# A minibinder against glycinamide ribonucleotide synthetase

A methionine on a target strand, met by several binder side chains, was the most distinctive residue of this site on gammaproteobacterial glycinamide ribonucleotide synthetase, an enzyme of purine biosynthesis.

Target sequence: MPVQDYNLDRLDSENQDYCCTIVLAAKGYPESYKKDFFIDLSSIRENENVKIFHSGTSMHNSKIKAIGGRILSVNVYSKNKKEAVTKAYNTIKAIRCYEDEEFSVENNDYVFYREDIGQ

Starting binder, 63 residues: QPPDEPVIEFKNGSKIFALDIGDRIRFALTDKDMRIISISRPIKNAKQFREYIRLAREYVENQ

Predicted structure:
């Protein structure tokens, strides 16, 4: 079992019928892409049905730094497909990106994600 | 808490850090190169902390 599944609220939400996964990627990936910028997840409410899996992130002075092309994924589970999709987009839209570790210069153009999932 | 001081360091170089996200305490498991393997949900008590540490140790020992 991967450590990404070692959340304290375990994956018992796996009993849900649908999962919507949206990947947050650095703009320009897979070619030349932005890196070494900061990700703010403070507005995200993770629970047994809303989970973040990390890919290209690192710890830097107690902050999350984007270091890879694929940064993270938002994964939402629900018995209703439309609810899973809607909540996944609301979650990924709440992620903020900053140029600096002090979170003084916001720039959400550093990232992109597919906007047509579940259509 | 110093920004770069781990709470736990494992023999293979993996580390656990305390992390404040949105005024909530979480813990991050990293590899030896500081790549994030996972970040816990908010941890509110010692029981939740011990459970996260137990799961992290199990992961590290199965590498």
């Amino acid at each position: 079992m991967p450590v990404q599944d070692y959340n304290l609220d375990r994956l018992d939400s796996e009993n849900q019928d649908y999962c919507c996964t949206i990947v947050l990627a650095a703009k320009g990936y897979p070619e030349s892409y932005k890196k070494d910028f900061f990700i703010d997840l403070s507005s995200i409410r993770e629970n047994e049905n809303v989970k973040i899996f990390h890919s290209g992130t690192s710890m830097h002075n107690s902050k999350i730094k984007a270091i890879g092309g694929r940064i993270l994924s938002v994964n939402v589970y629900s018995k209703n497909k439309k609810e899973a999709v809607t909540k996944a987009y609301n979650t990924i839209k709440a992620i903020r990106c900053y140029e600096d570790e002090e979170f003084s210069v916001e720039n959400n153009d550093y990232v992109f994600y597919r906007e047509d999932i579940g259509q | 808490q110093p920004p770069d001081e781990p709470v736990i360091e494992f023999k293979n170089g993996s580390k656990i850090f305390a992390l404040d996200i949105g005024d909530r305490i979480r813990f991050a498991l990293t590899d030896k190169d500081m790549r994030i393997i996972s970040i816990s949900r908010p941890i509110k008590n010692a029981k939740q902390f011990r459970e996260y540490i137990r799961l992290a140790r199990e992961y590290v020992e199965n590498q």

All structures were computer models, and all effects on binding were predicted from them rather than measured.

The methionine, target M59, lay against the binder's sheet and the loop after strand 3, while binder helix 1 met target V3, Y6 and L8. Each design was made from and compared with the reference, the best binder up to that point. Replacements always refer to the binder.

## T30->V + R41->L

T30, in strand 3, touched target M59. The loop residue R41 bridged to target D9 and lay along E46 and N47, but also approached the like charge of K51. The pair gave a large predicted gain and became the reference. In a shifted pose, V30 still met target M59, and L41 rested against target E46 and N47. Relief of repulsion may have outweighed the lost salt bridge, although valine's nonpolar surface could also have helped.

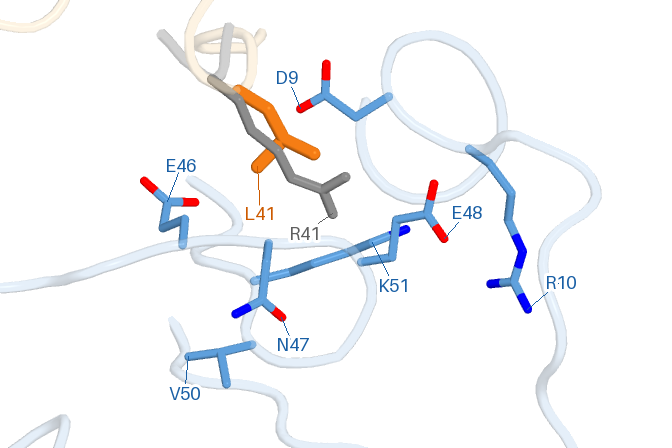
R41->L near target D9, E46, N47 and K51, with the old side chain gray, the new one orange and target residues blue. Each close-up shows one of several predicted models, with close polar atoms joined by dashes; the text counts only contacts that most of the models share.

## I21->V + V30->H

I21, in strand 2, contacted target L41 and S42, and V30 contacted target M59. Predicted binding was much weaker. No reliable pose emerged, so both a shortened contact at 21 and a bulky polar ring at 30 remained possible causes.

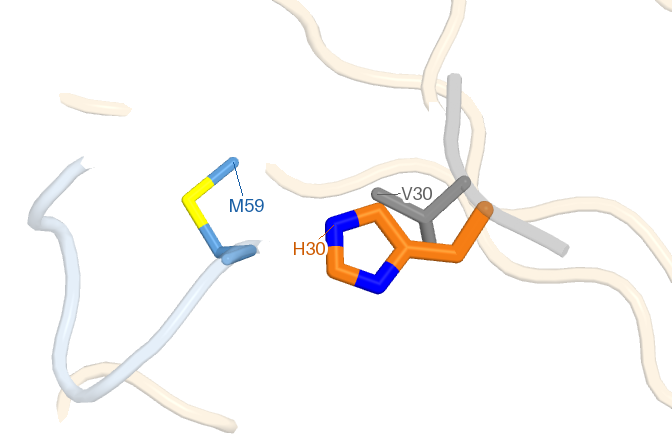
V30->H beside target M59, laid onto the earlier design's pose.

## R24->K + I25->L + M34->G + S38->A

In strand 3, R24 sat near target R45 and I25 had no lasting contact. M34 touched target M59 and hydrogen-bonded to it through the backbone, while S38, in strand 4, met target Q4. The set was predicted to be strongly deleterious. The pose moved, G34 lost the backbone bond, and the other new residues had no stable partners. Glycine may have loosened the loop.

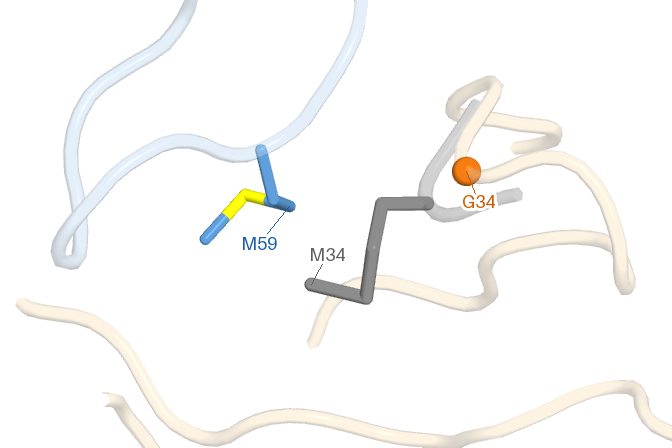
M34->G beside target M59.

## L19->M + M34->W

L19, in strand 2, lay against target M59 and S62, and M34 held its backbone bond to that methionine. The change was predicted to be neutral, and the reference stood. M19 retained only target M59, while W34 preserved both the bond and the packing, suggesting room for a large side chain at 34.

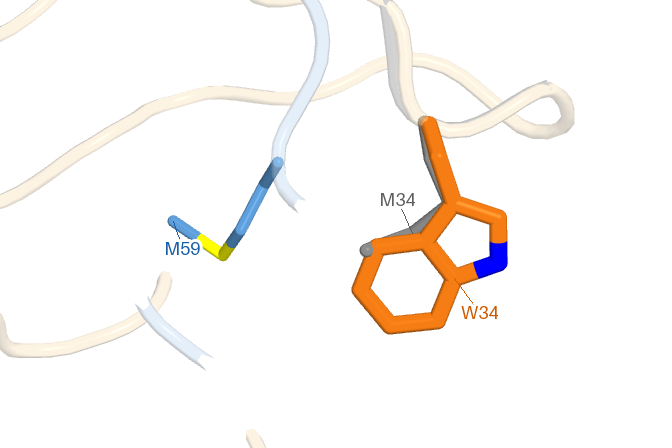
M34->W beside target M59.

## R26->V + E51->D

R26, in strand 3, formed a salt bridge with target E46, whereas helix residue E51 had no regular partner. A large predicted loss followed. Neither new residue engaged the target, and a new bridge from binder D23 to target R45 did not compensate. Losing the E46 charge pair was a likely cause, though aspartate also suits helices poorly.

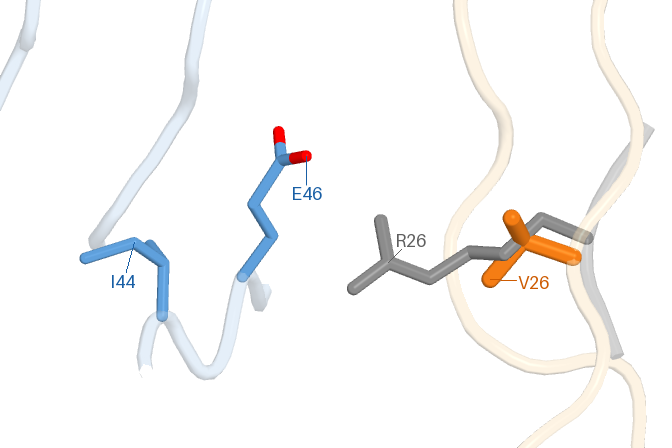
R26->V near target I44 and E46.

## A28->V + I36->W

A28, in strand 3, grazed target M59. I36 nestled among target H54, T57, S58, M59 and I64, with a backbone bond to T57. This design was a far poorer predicted binder and could not be placed with confidence. Both replacements added bulk near the methionine and probably crowded it.

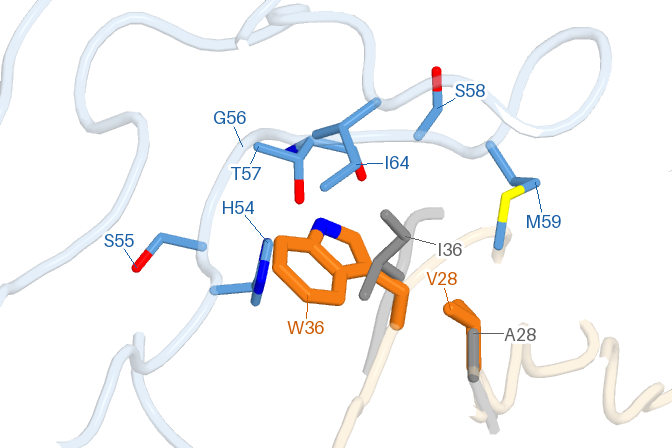
I36->W + A28->V near target H54, T57, M59 and I64, laid onto the earlier design's pose.

## R24->E + I37->V

R24 lay near the like-charged target R45, and I37, in strand 4, made a backbone bond to target Q4. Predicted binding fell sharply, with no dependable pose. The earlier contacts did not explain this, since glutamate might have been expected to complement the target arginine.

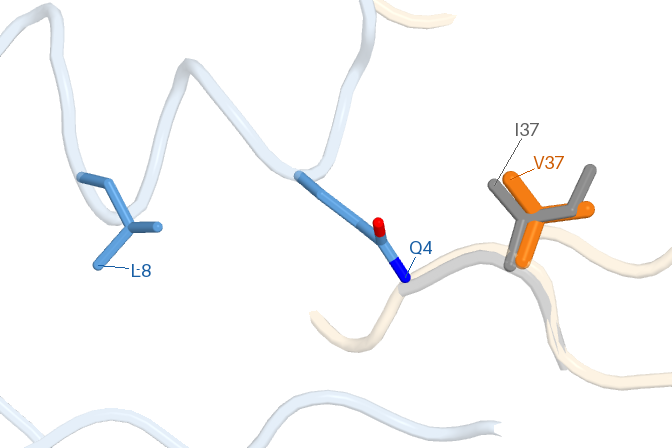
I37->V near target Q4 and L8.

## D20->E + M34->N + S38->Y + F49->R

D20 in strand 2 and F49 in the helix had no steady partners. M34 adjoined target M59, and S38 touched target Q4. Predicted binding was stronger, and all four replacements entered the reference.

Y38 reached target V3, L8, K51 and F53 and hydrogen-bonded to D9. Binder I39 and L41 gained backbone bonds to target K51 and D9, respectively. N34 kept its backbone bond without the packing, while E20 and R49 stayed unengaged. Tyrosine, whose ring can cover nonpolar surface while its hydroxyl meets a polar group, was the likeliest contributor but was not tested alone.

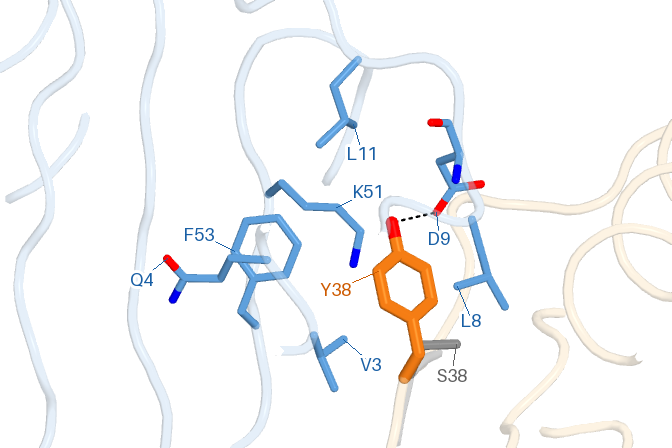
S38->Y among target V3, L8, D9, K51 and F53.

## L19->I + F27->L

L19 contacted target M59 and S62, while F27, in strand 3, had no persistent target contact. The result was a better predicted binder, which became the reference. I19 kept the same partners, L27 gained none, and binder F17 and V30 lost touch with target M59. The contacts offered no explanation, although isoleucine's preference for strands may have mattered.

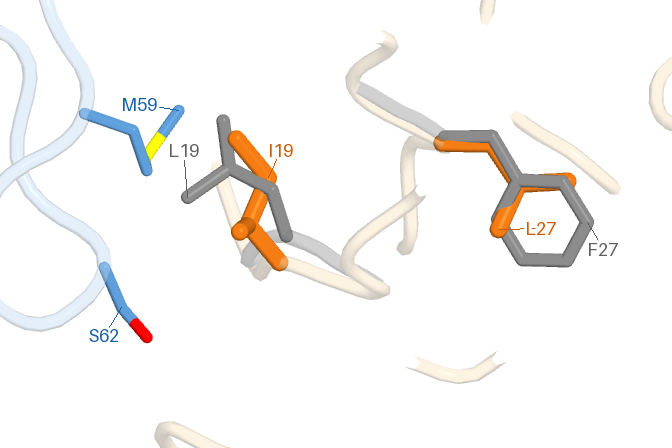
L19->I + F27->L with target M59 and S62.

## R26->T + S40->G + P42->K + Y59->F

R26 paired with target E46. Loop residue S40 brushed target D9 and K51, P42 brushed target E46, and helix residue Y59 rested on target V3 and Y6. Together the replacements were predicted to be highly deleterious. K42 reached target N47, but T26, G40 and F59 held no contacts, and Y38 lost target K51 and F53. The missing salt bridge was again a plausible contributor.

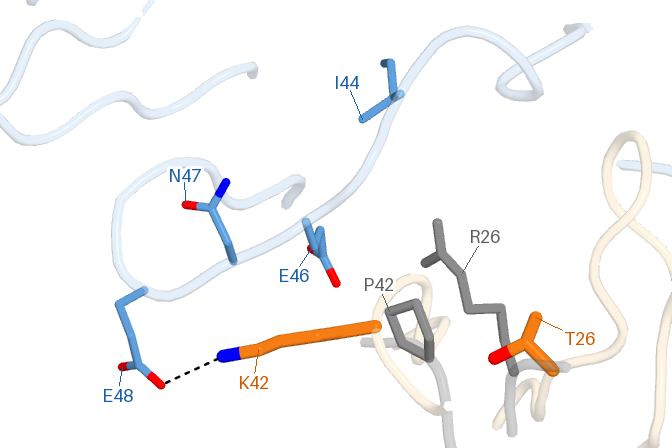
P42->K + R26->T near target E46 and N47.

## P3->N + I39->Q

P3 lightly touched target S62. I39, in strand 4, lay against target H54 and I64 and bonded to K51 through the backbone. The predicted loss was large. N3 gained a backbone bond to target S62, and Q39 hydrogen-bonded to target H54 but left I64. The new polar bonds may have been a poor exchange for hydrophobic packing.

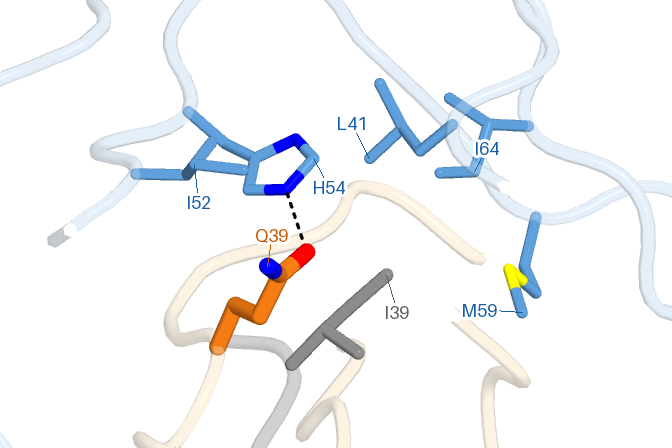
I39->Q near target H54 and I64.

## L55->D + A56->S

In the helix, L55 pressed against target L8, which A56 only skimmed. Predicted binding was weaker. Both positions disengaged, the pose shifted, and Y38 lost target V3 and L8. Polar residues probably suited this hydrophobic patch poorly.

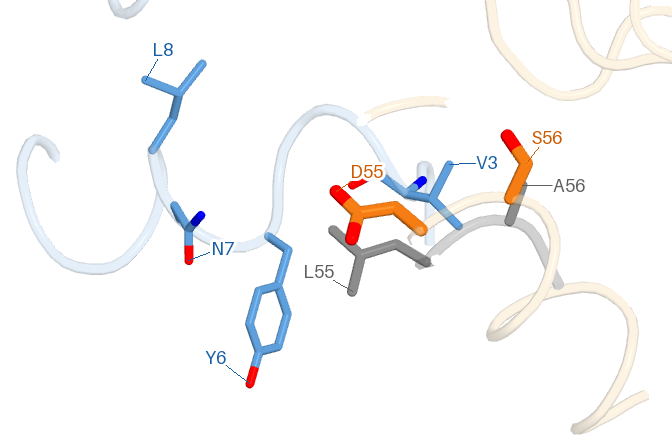
L55->D + A56->S near target V3, Y6 and L8.

## R35->T + L55->F

The loop residue R35 hydrogen-bonded to the backbone of target S55, and L55 met target L8. A much poorer predicted binder resulted, without a trustworthy pose. Threonine may have been too short to reach that backbone, or phenylalanine too bulky for the patch.

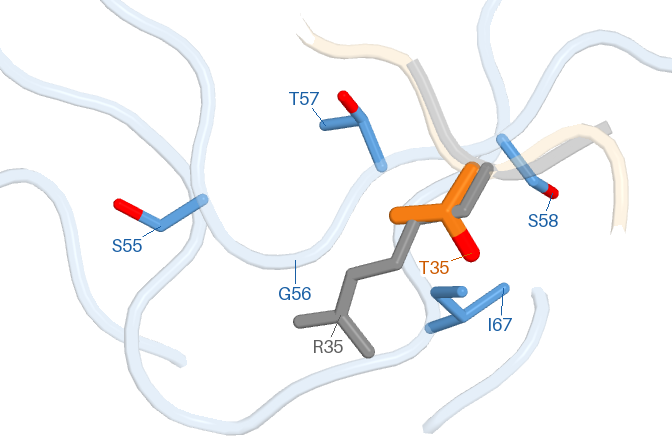
R35->T near target S55, G56 and T57.

## I19->L + Y38->S

I19 touched target M59 and S62, and Y38 spanned target V3, L8, D9, K51 and F53. Restoring both starting residues produced a predicted loss. L19 kept only the methionine, S38 made no lasting contact, and the backbone bonds of binder I39 and L41 disappeared. The tyrosine may therefore have helped seat its neighbors.

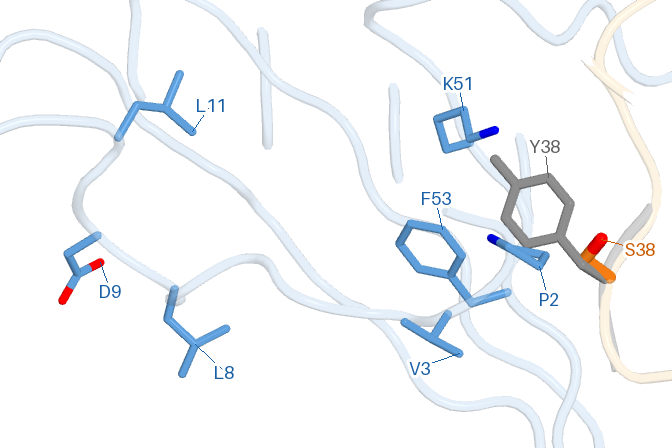
Y38->S among target V3, L8, D9, K51 and F53.

## Y38->S + L41->P

Y38 covered the patch around target L8 and F53. Binder L41 contacted target D9, E46, N47 and K51, with a backbone bond to D9. The pair was predicted to be deleterious. Neither new residue held the target, and the pose moved. Proline lacks a backbone NH, but the previous design had lost the same bond without it, so its share was unclear.

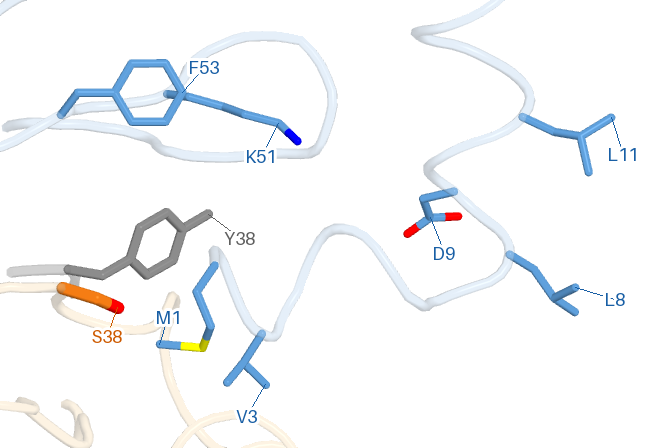
Y38->S near target L8, D9, K51 and F53.

## I19->Q + R35->H

I19 adjoined target M59 and S62, while R35 reached the backbone of target S55. Predicted binding was far weaker, and the placement was uncertain. A polar amide may have suited the methionine badly, and histidine lacks arginine's reach.

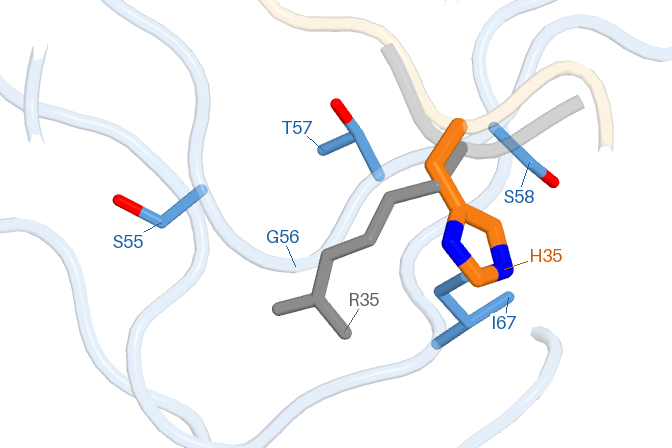
R35->H near target S55, G56 and T57.

## R35->Y + L41->Q

R35 bonded to target S55, and binder L41 lay among target D9, E46, N47 and K51. These replacements brought a large predicted loss. Y35 traded the bond for contact with target I67, Q41 kept only target E46 and N47, and binder I39 lost its backbone bond. Either replacement could have loosened the interface.

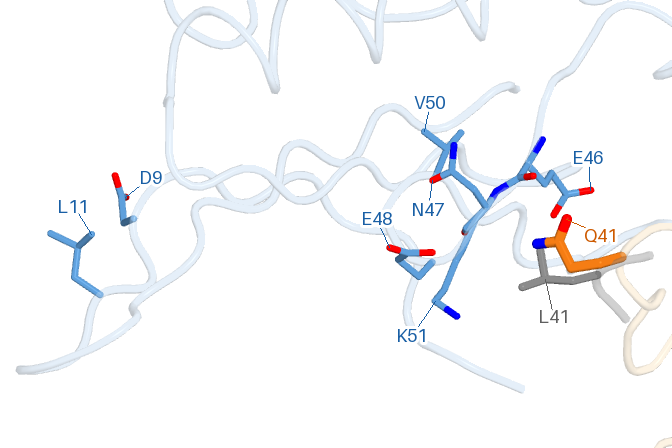
L41->Q near target D9, E46, N47 and K51.

## D4->A + R35->G

D4, in the N-terminal loop, touched target N61, and R35 held its bond to target S55. The design was a poorer predicted binder. A4 merely grazed target S62, and G35 grazed target T57 and S58. Every replacement of R35 had accompanied a predicted loss, suggesting that its bond mattered, although none was made alone.

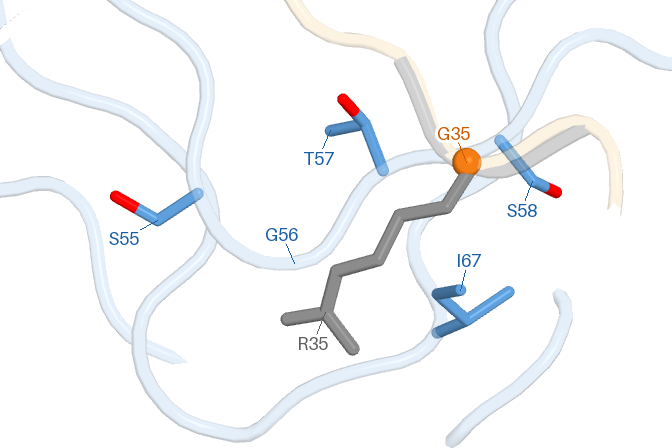
R35->G near target S55, T57 and S58.

## K15->R + E58->K

K15, in strand 2, had no stable partner, and helix residue E58 leaned on target Y6. Predicted binding was essentially unchanged, so the reference was kept. R15 remained unengaged and K58 still met the target tyrosine, suggesting that this contact depended little on charge.

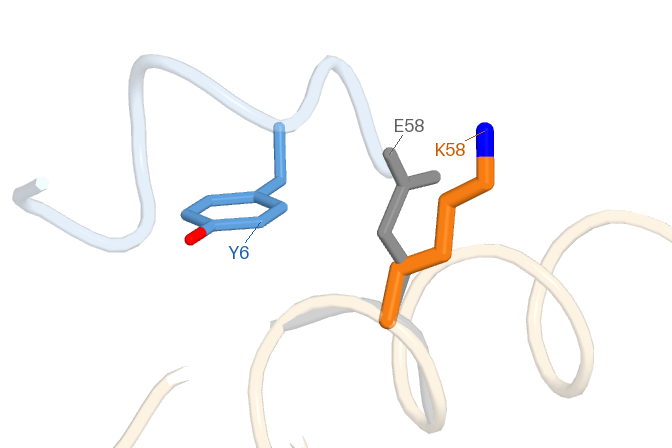
E58->K beside target Y6.

## The final design

The best design was the reference established by L19->I + F27->L, which also carried D20->E + T30->V + M34->N + S38->Y + R41->L + F49->R. It had a confidently modelled interface and was a far better predicted binder than the start.

Final sequence: QPPDEPVIEFKNGSKIFAIEIGDRIRLALVDKDNRIIYISLPIKNAKQRREYIRLAREYVENQ

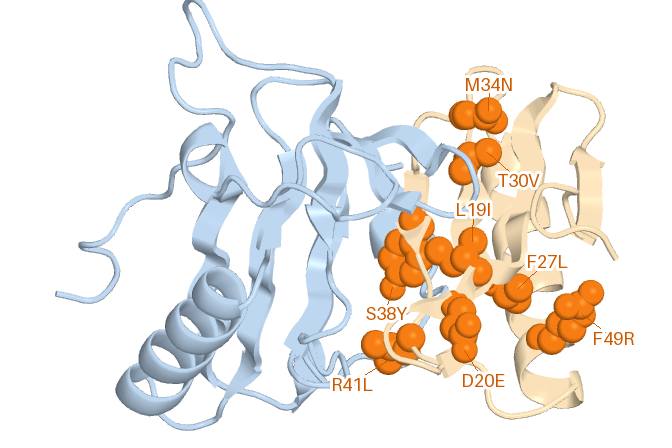
The whole final complex, with the target pale blue, the binder pale orange and side chains that differ from the start as orange spheres.

## What the target wanted

Because replacements came in groups, preferences at single positions remained inferences. The predictions favored aliphatic side chains at binder 19, 36 and 39, around target H54, M59 and I64. They favored tyrosine at 38, between target V3, L8, D9 and F53, leucine at 41 near target K51, and leucine at 55 against target L8. Arginines at 26 and 35 supplied a salt bridge to target E46 and a bond to the backbone of target S55. Position 34 accepted methionine, tryptophan or asparagine, each preserving the backbone bond to target M59, and 58 accepted either charge.

The predictions argued against removing either arginine, placing glycine at 34, adding bulk at 28 and 36, shrinking Y38, or putting polar residues at 19, 39, 41 or 55.